The target is a bacterial HU family DNA-binding protein.

Target sequence: MNKSELINHIAASAGISKTQATAALQAVETGVIDTLANGGQVALTGFGTFKVTERAARTGRNPKTGEALQIAASKVPTFKAGKGLKDAVNG

Starting minibinder: SSETKKRIAKATSDALTQLLADIIDVIKAAKGGESSDDSRKKLRSIEDDFADRMELISAAALASDDDDG

In silico complex, binder last:
Amino acid sequence: MNKSELINHIAASAGISKTQATAALQAVETGVIDTLANGGQVALTGFGTFKVTERAARTGRNPKTGEALQIAASKVPTFKAGKGLKDAVNG
Amino acid sequence: SSETKKRIAKATSDALTQLLADIIDVIKAAKGGESSDDSRKKLRSIEDDFADRMELISAAALASDDDDG
């Protein structure tokens, strides 16, 4: 599914125009990004949670030389599926 | 620069849009008879792909914002 198909899906499902669905999608995306940038979380109960997760420093290998490569720890925006979403895919 | 910030904003929007679109596709496939094991694997891949994309976007934003303080 691409962005246009997602917008059409939102519009049809919510009974709103494509223009309204576009604005709603943009508002959701902006809200998530701004909240995570301020150190918060976006918890959509029954769907999932957007949060910042710390990725640990790790040792990889350079595939060309085989030498150990150190990858620094970082903070990364992530999504974790909630129980409702997991239940929907399990049937 | 202004062009870099636009690229970061678009990449962020695209990552979130793709996450949501992929979740809907997983739900539709599960309702259409795809196995629970395949659906769980796809959901895990969607989570990992989002985290990987956001890691790259965050790295690009930091490289761009170092000059801004």
């Amino acid at each position: 599914m691409n962005k246009s198909e997602l917008i059409n899906h939102i519009a049809a499902s919510a009974g709103i125009s494509k223009t309204q669905a576009t604005a709603a999608l943009q508002a959701v995306e902006t809200g998530v990004i701004d909240t995570l940038a301020n150190g918060g979380q976006v918890a959509l109960t029954g769907f999932g949670t957007f949060k910042v997760t710390e990725r640990a420093a790790r040792t990889g290998r350079n595939p060309k030389t085989g030498e150990a490569l150190q990858i620094a720890a970082s903070k990364v925006p992530t999504f974790k599926a909630g129980k409702g979403l997991k239940d929907a895919v399990n049937g | 620069s202004s062009e870099t910030k636009k690229r970061i904003a678009k990449a962020t929007s695209d990552a979130l849009t793709q996450l949501l679109a992929d979740i809907i596709d997983v739900i539709k496939a599960a309702k259409g008879g795809e196995s629970s094991d395949d659906s769980r694997k796809k959901l895990r891949s969607i989570e990992d792909d989002f985290a990987d994309r956001m890691e790259l976007i965050s790295a690009a934003a930091l490289a761009s914002d170092d000059d801004d303080g």

All structures and outcomes here are computed predictions, and none has been measured in an experiment.

Problem: In the starting binder, Ser13 hydrogen-bonds to the target's Glu29, and Leu19 rests against target Phe50 and Phe79. What does S13A+L19F do?

Solution: Predicted affinity falls, so the starting design remains the running best. Ala13 touches Glu29 without a hydrogen bond, and Phe19 meets the same two rings. Binder Leu16, Thr17 and Leu20 each lose a contact, suggesting that the first helix sits less snugly.

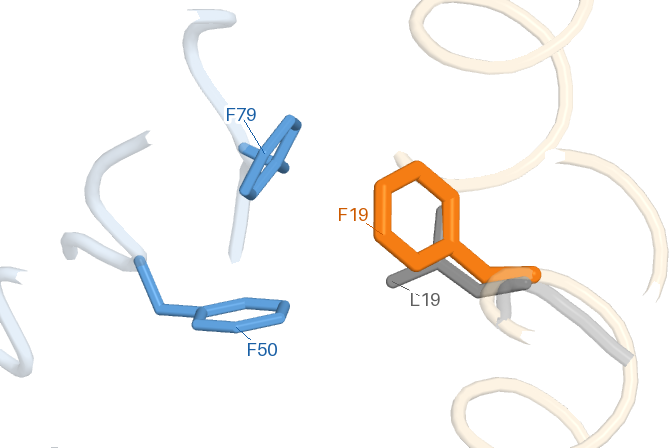
L19F beside target Phe50 and Phe79, with the old side chain gray, the new one orange and target residues blue. In every panel, a dashed line is a polar contact in that particular model; the text goes by what most predictions agree on, which may be fewer bonds.

Problem: Binder Ser13 bonds to target Glu29 and Asp25 to the backbone of target Met1, while Ser39 and Met54 touch target Val89 and Pro77, respectively. How does S13A+D25E+S39V+M54I fare?

Solution: It ranks lower and is dropped. Val39 keeps its partner and Ile54 adds target Val76, but positions 13 and 25 both lose their hydrogen bonds. The extra nonpolar contact apparently fails to make up for them.

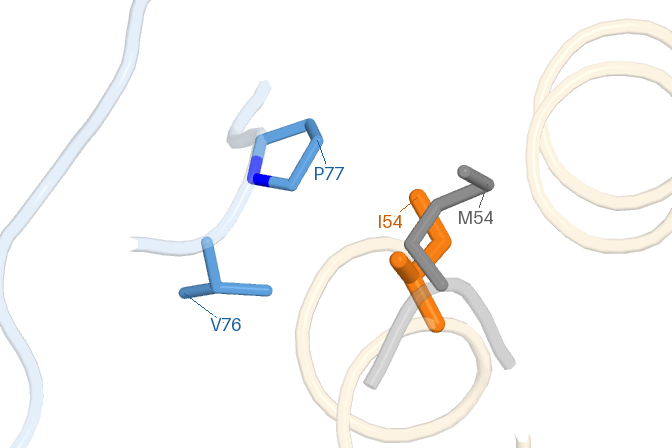
M54I with target Val76 and Pro77.

Problem: Binder Glu47 lies along target Phe79 and Lys80 and hydrogen-bonds to the backbone of Ala81. Ser13 bonds to target Glu29, Ala21 touches target Met1, and Ser58 has no regular partner. What follows from S13R+A21P+E47W+S58I?

Solution: The variant is predicted to bind far worse, and it cannot be placed reliably on the target. Proline may disrupt the first helix, and tryptophan cannot accept a hydrogen bond as glutamate does, though neither edit is tested alone.

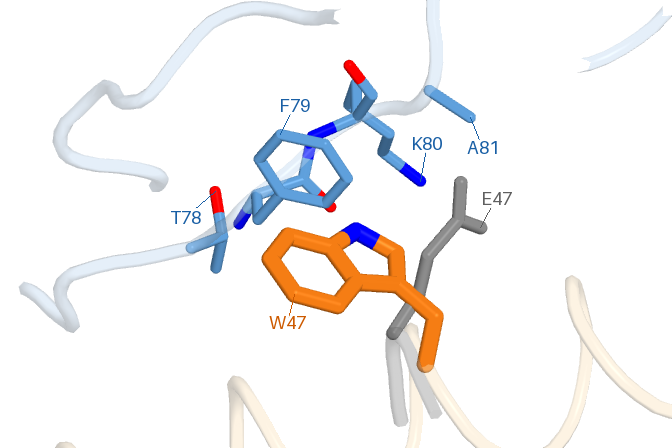
E47W overlaid on the earlier pose, with target Thr78, Phe79, Lys80 and Ala81.

Problem: Binder Ala21 touches target Met1, and Ala30 touches target Val89. Ser36 grazes target Val89 and Asn90, while Ser58 is unengaged. Where does A21I+A30R+S36A+S58N rank?

Solution: It ranks higher and becomes the running best. Ile21 spans target Met1, Asn2 and Leu6, and Arg30 adds a hydrogen bond to the backbone of Val89. Ala36 settles against Asn90, and Asn58 brushes target Lys75 and Pro77. Longer side chains reaching both ends of the target chain may explain the gain, but the four edits share the credit.

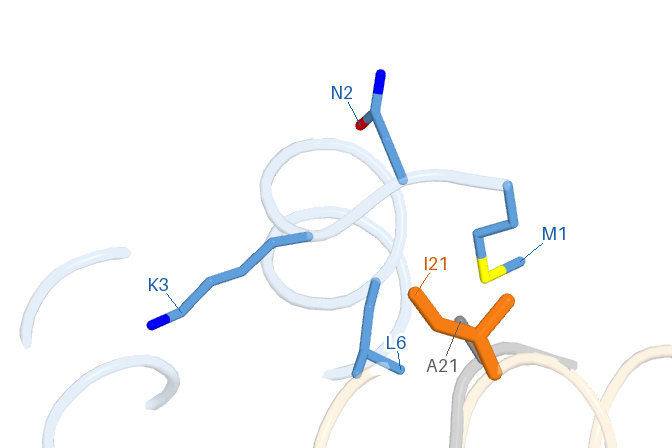
A21I with target Met1, Asn2, Lys3 and Leu6.

Problem: Binder Leu19 and Ile23 together cover target Phe47, Phe50, Phe79 and Leu85. Glu47 bonds to target Ala81, and Ala59 touches target Leu69. What happens with L19Y+I23R+E47N+A59W?

Solution: Predicted affinity falls sharply, and no trustworthy complex emerges. One plausible cause is that Arg23 brings a charge into a hydrophobic patch with nothing to balance it, although the other edits may contribute.

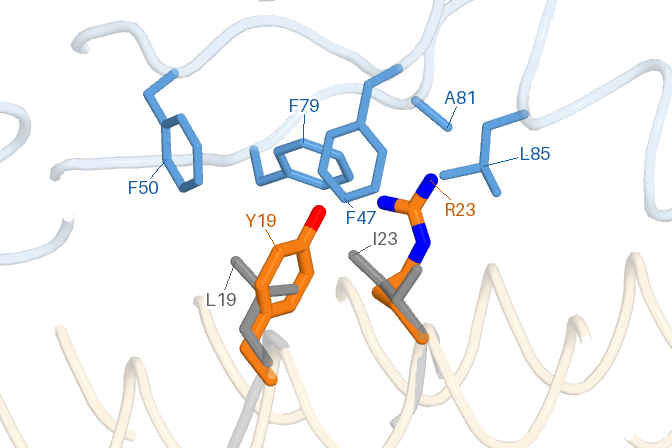
I23R and L19Y overlaid on the earlier pose, with target Phe47, Phe50, Phe79, Ala81 and Leu85.

Problem: Binder Ser13 hydrogen-bonds to target Glu29, and Asp52 forms a salt bridge with target Arg55. How does S13E+D52L compare with the running best?

Solution: It ranks about the same and is not kept. Glu13 rests against Glu29 despite their like charges, and Leu52 has no lasting contact. Unless the two effects offset each other, neither original polar interaction seems essential.

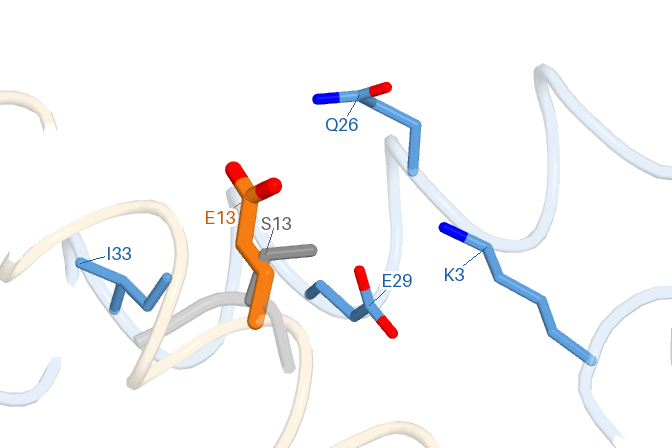
S13E with target Lys3, Glu29 and nearby Gln26 and Ile33.

Problem: The binder's Phe50 nestles against the target's Phe50, Pro77, Thr78 and Phe79, while Arg7 only skims target Lys64. What is the effect of R7M+F50N?

Solution: The design ranks far lower. Met7 finds no partner, Asn50 keeps only faint contacts, and binder Asp52 loses its salt bridge. Since Arg7 was hardly engaged, the likely cause is the exchange of a large aromatic ring for a small polar group on a mostly nonpolar surface.

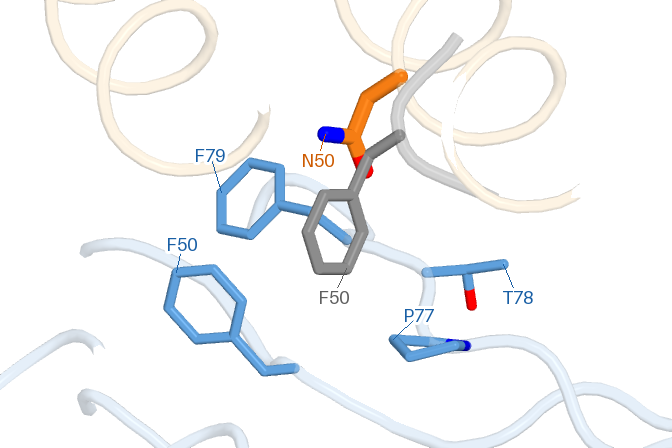
F50N with target Phe50, Pro77, Thr78 and Phe79.

Problem: Binder Lys42 makes no consistent contact, and Leu56 leans on target Gly60 and Ile71. What does K42R+L56A change?

Solution: Predicted affinity holds about level, and the running best stays. Neither new residue engages the target steadily, so the contacts of Leu56 appear dispensable.

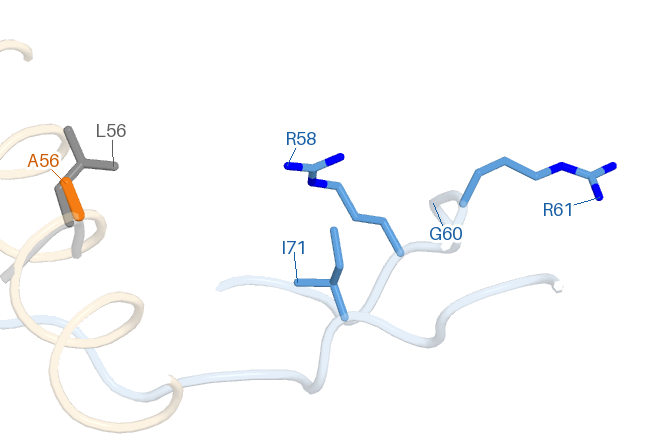
L56A with target Arg58, Gly60, Arg61 and Ile71.

Problem: Binder Leu20 lightly touches target Leu6 and Leu25, and Glu47 holds the target stretch from Phe79 to Ala81. How does L20G+E47N turn out?

Solution: It is predicted to bind much worse, with no dependable pose to inspect. Glycine tends to destabilize helices, and asparagine may be too short to reach the backbone of Ala81. This round cannot separate the two.

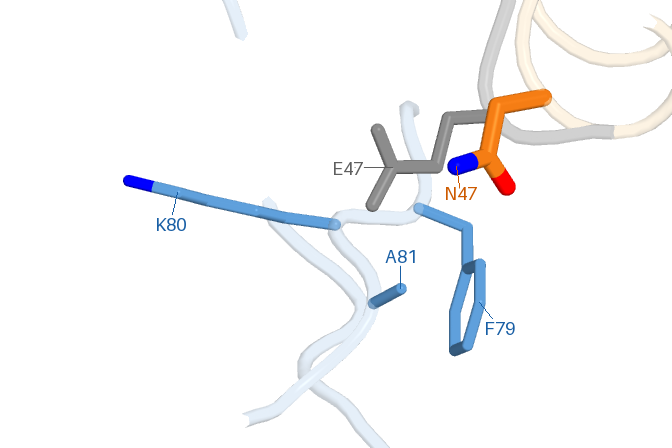
E47N with target Phe79, Lys80 and Ala81.

Problem: Binder Thr17 touches target Lys3 and bonds to Glu29 through both side chain and backbone. Ile21 covers target Met1, Asn2 and Leu6, Lys28 grazes target Met1 and His9, and Glu47 bonds to target Ala81. What comes of T17S+I21A+K28N+E47A?

Solution: Predicted affinity falls steeply. Ser17 loses the backbone bond, Ala21 lets go of Asn2, and Asn28 has no steady partner. Ala47 gives up its hydrogen bond and scarcely reaches target Phe79. Shortening several interface side chains at once probably makes the losses add up.

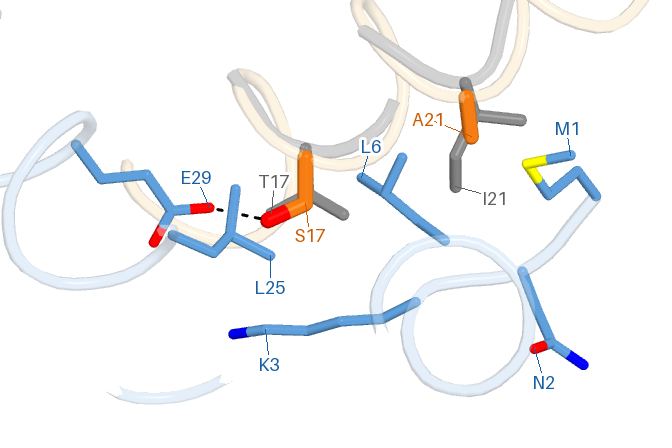
T17S and I21A with target Met1, Asn2, Lys3, Leu6, Leu25 and Glu29.

Problem: Binder Ile23 sits among target Phe47, Phe79 and Leu85, whereas Ala63 has no regular contact. Where does I23W+A63K land?

Solution: It ranks far lower, and its position on the target is uncertain. Tryptophan is hydrophobic but probably too bulky here. Together with the earlier variant containing Arg23, this suggests a site suited to a compact nonpolar side chain.

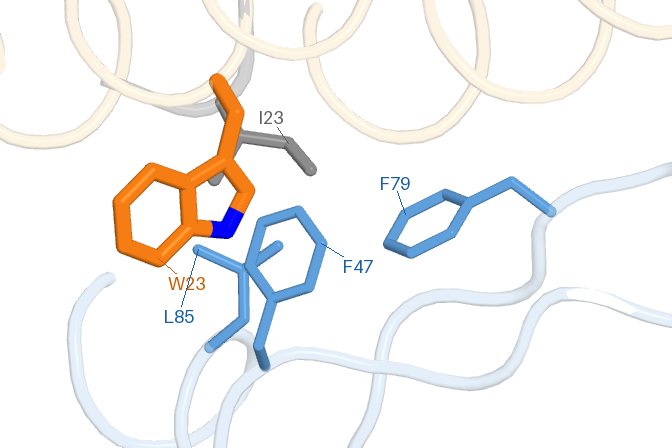
I23W overlaid on the earlier pose, with target Phe47, Phe79 and Leu85.

Problem: Binder Glu55 forms salt bridges with target Arg55 and Arg58. Arg30 bonds to target Val89, Ser39 touches that same residue, and Met54 meets target Pro77. What does R30L+S39F+M54W+E55Q do?

Solution: The variant is predicted to bind far worse. Leu30 adds target Ala88 but loses its hydrogen bond, Phe39 stays on Val89, and Trp54 adds target Val76. Gln55 hydrogen-bonds to Arg58 but, being neutral, forms neither salt bridge. The polar losses may outweigh the added packing.

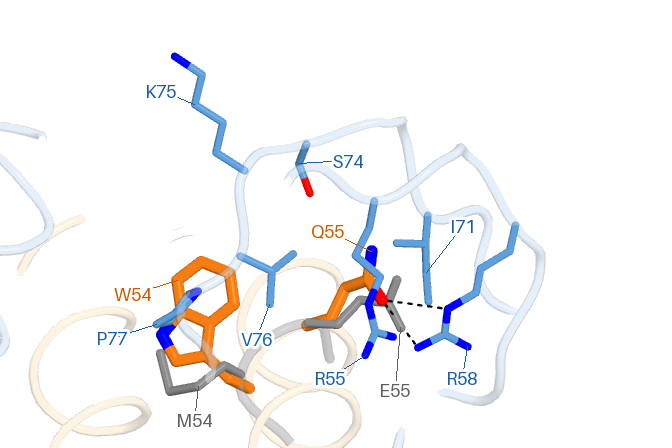
E55Q and M54W with target Arg55, Arg58, Ile71, Val76 and Pro77.

Problem: On the binder's first helix, Thr12 touches target Ile33 and Ser13 bonds to target Glu29. How does T12R+S13R fare?

Solution: Predicted affinity rises, making this the running best. Arg12 retains Ile33, Arg13 lies along target Gln26 and Glu29, and binder Leu16 picks up target Val32. Arginine's long chain offers more surface, and positive charge may suit the neighborhood of Glu29, although no salt bridge appears. Either edit, or both, could be responsible.

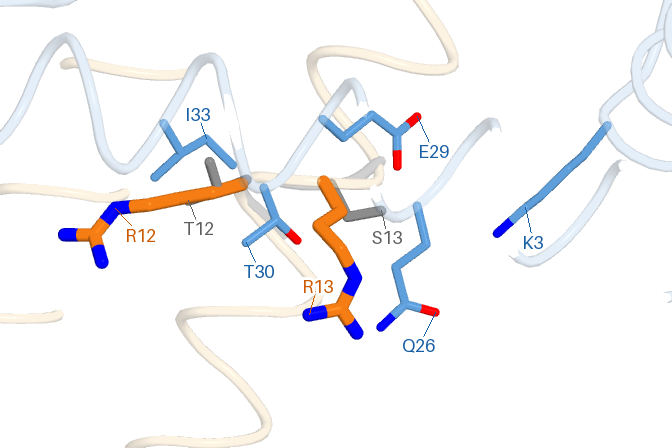
T12R and S13R with target Lys3, Gln26, Glu29, Thr30 and Ile33.

Problem: Neither Lys10 nor Asp38 of the binder contacts the target consistently. What is the result of K10Q+D38E?

Solution: The ranking is essentially unchanged, and the edits are left behind. Gln10 just brushes target Lys3 and Glu38 remains unengaged, as might be expected of mild changes outside the main interface.

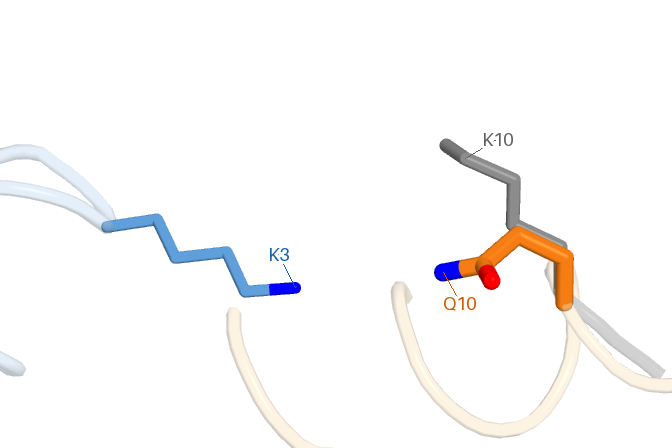
K10Q with target Lys3.

Problem: Binder Arg12 touches target Ile33, and Arg30 bonds to target Val89. Asp52 pairs with target Arg55, and Glu55 with both target Arg55 and Arg58. What happens with R12M+R30V+D52I+E55F?

Solution: Predicted affinity falls a long way. Met12 and Val30 keep their partners, but the hydrogen bond to Val89 disappears. Ile52 disengages, and Phe55 rests on target Arg55 and Val76 with no charge to offer. Since an earlier round tolerates losing Asp52, the changes at 30 and 55 are the likelier causes.

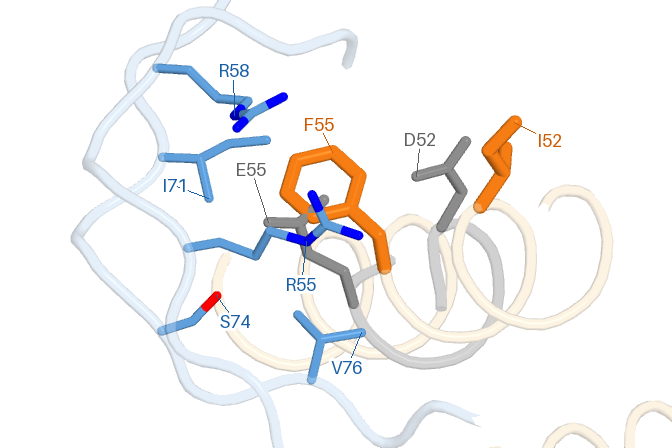
E55F and D52I with target Arg55, Arg58, Ile71, Ser74 and Val76.

Problem: Binder Arg13 lies on target Gln26 and Glu29, Lys31 is unengaged, and Ser39 grazes target Val89. Glu47 contacts target Phe79, Lys80 and Ala81. How does R13A+K31N+S39V+E47I compare?

Solution: It ranks much lower. Val39 sits closer against Val89 and Asn31 stays free, but Ala13 keeps only Glu29 and Ile47 only Phe79. An isoleucine side chain cannot hydrogen-bond to the backbone of Ala81, which probably compounds the lost reach at position 13.

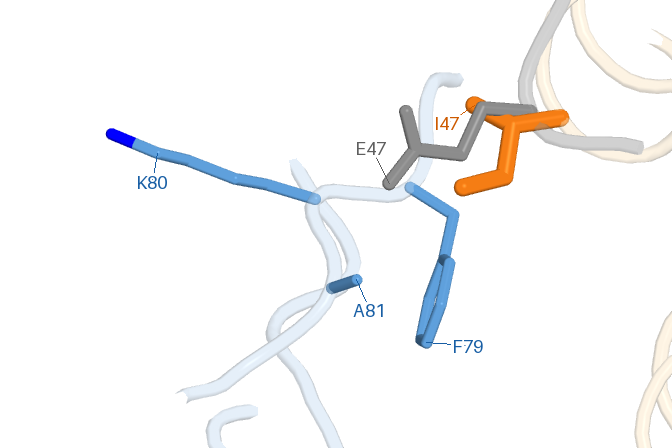
E47I with target Phe79, Lys80 and Ala81.

Problem: Binder Leu16 fits among target Glu29, Val32, Ile33 and Phe50, and Thr17 bonds to that glutamate. Arg40 skims target Val89 and Asn90, and Asp52 pairs with target Arg55. What follows from L16H+T17H+R40Y+D52Y?

Solution: The design is predicted to bind far worse. With no reliable arrangement of the complex, contacts cannot explain why. Possibly the two histidines fit poorly where a nonpolar leucine and a small hydroxyl-bearing threonine sat.

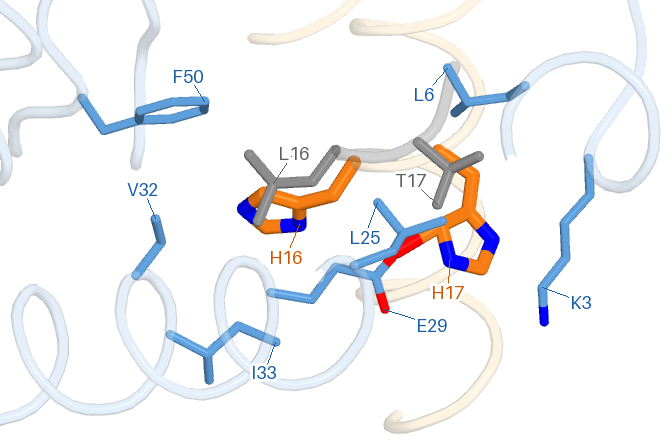
L16H and T17H with target Lys3, Glu29, Val32, Ile33 and Phe50.

Problem: Binder Leu43 is tucked against target Ala81, Leu85, Lys86 and Val89, and Ile27 also touches that leucine. Arg40 lightly meets target Val89 and Asn90, while Asp52 pairs with target Arg55. Where does I27V+R40E+L43F+D52A rank?

Solution: It ranks far below the running best. Glu40 gains a hydrogen bond to Asn90, but Val27 loses Leu85, Phe43 loses Ala81 and Lys86, and Ala52 has no salt bridge. The target's last helix seems sensitive to side-chain shape even when replacements stay hydrophobic.

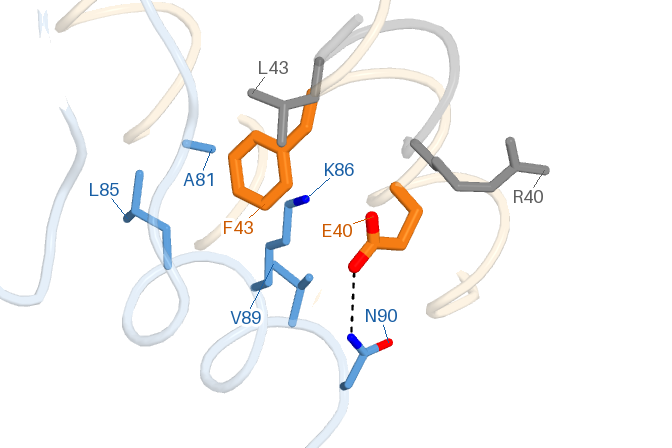
L43F and R40E with target Ala81, Leu85, Lys86, Val89 and Asn90.

The best design overall carries T12R+S13R+A21I+A30R+S36A+S58N. It ranks far higher than the start, and its interface is predicted with confidence.

Final sequence: SSETKKRIAKARRDALTQLLIDIIDVIKARKGGESADDSRKKLRSIEDDFADRMELINAAALASDDDDG

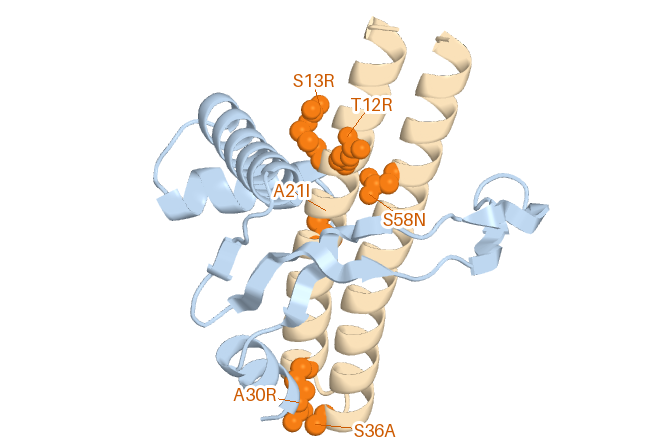
The final complex, with the target pale blue, the binder pale orange and side chains that differ from the start as orange spheres.

The predictions favor a binder whose two helices cover the target's Phe47, Phe50, Phe79 and Leu85 with closely fitted hydrophobic groups. On the binder, that means leucine at 16, 19, 20 and 43, isoleucine at 23 and 27, and an aromatic ring at 50. Isoleucine at 21 extends this coverage to the target's N-terminus.

Around that core, they favor polar side chains with specific partners: Thr17 for target Glu29, Asp25 for the backbone of target Met1, Arg30 for that of target Val89, Glu47 for that of target Ala81, and Glu55 for target Arg55 and Arg58. Arginines at binder positions 12 and 13 are favored as a pair, while positions 10, 38, 42, 52 and 56 appear more forgiving.

The predictions argue against charge or extra bulk in the hydrophobic core, proline or glycine within the first helix, and trading the polar anchors for nonpolar contact. Every variant that replaces binder Glu47 or Glu55 ranks far lower. Because all edits come in combinations, each preference at a single position remains an inference.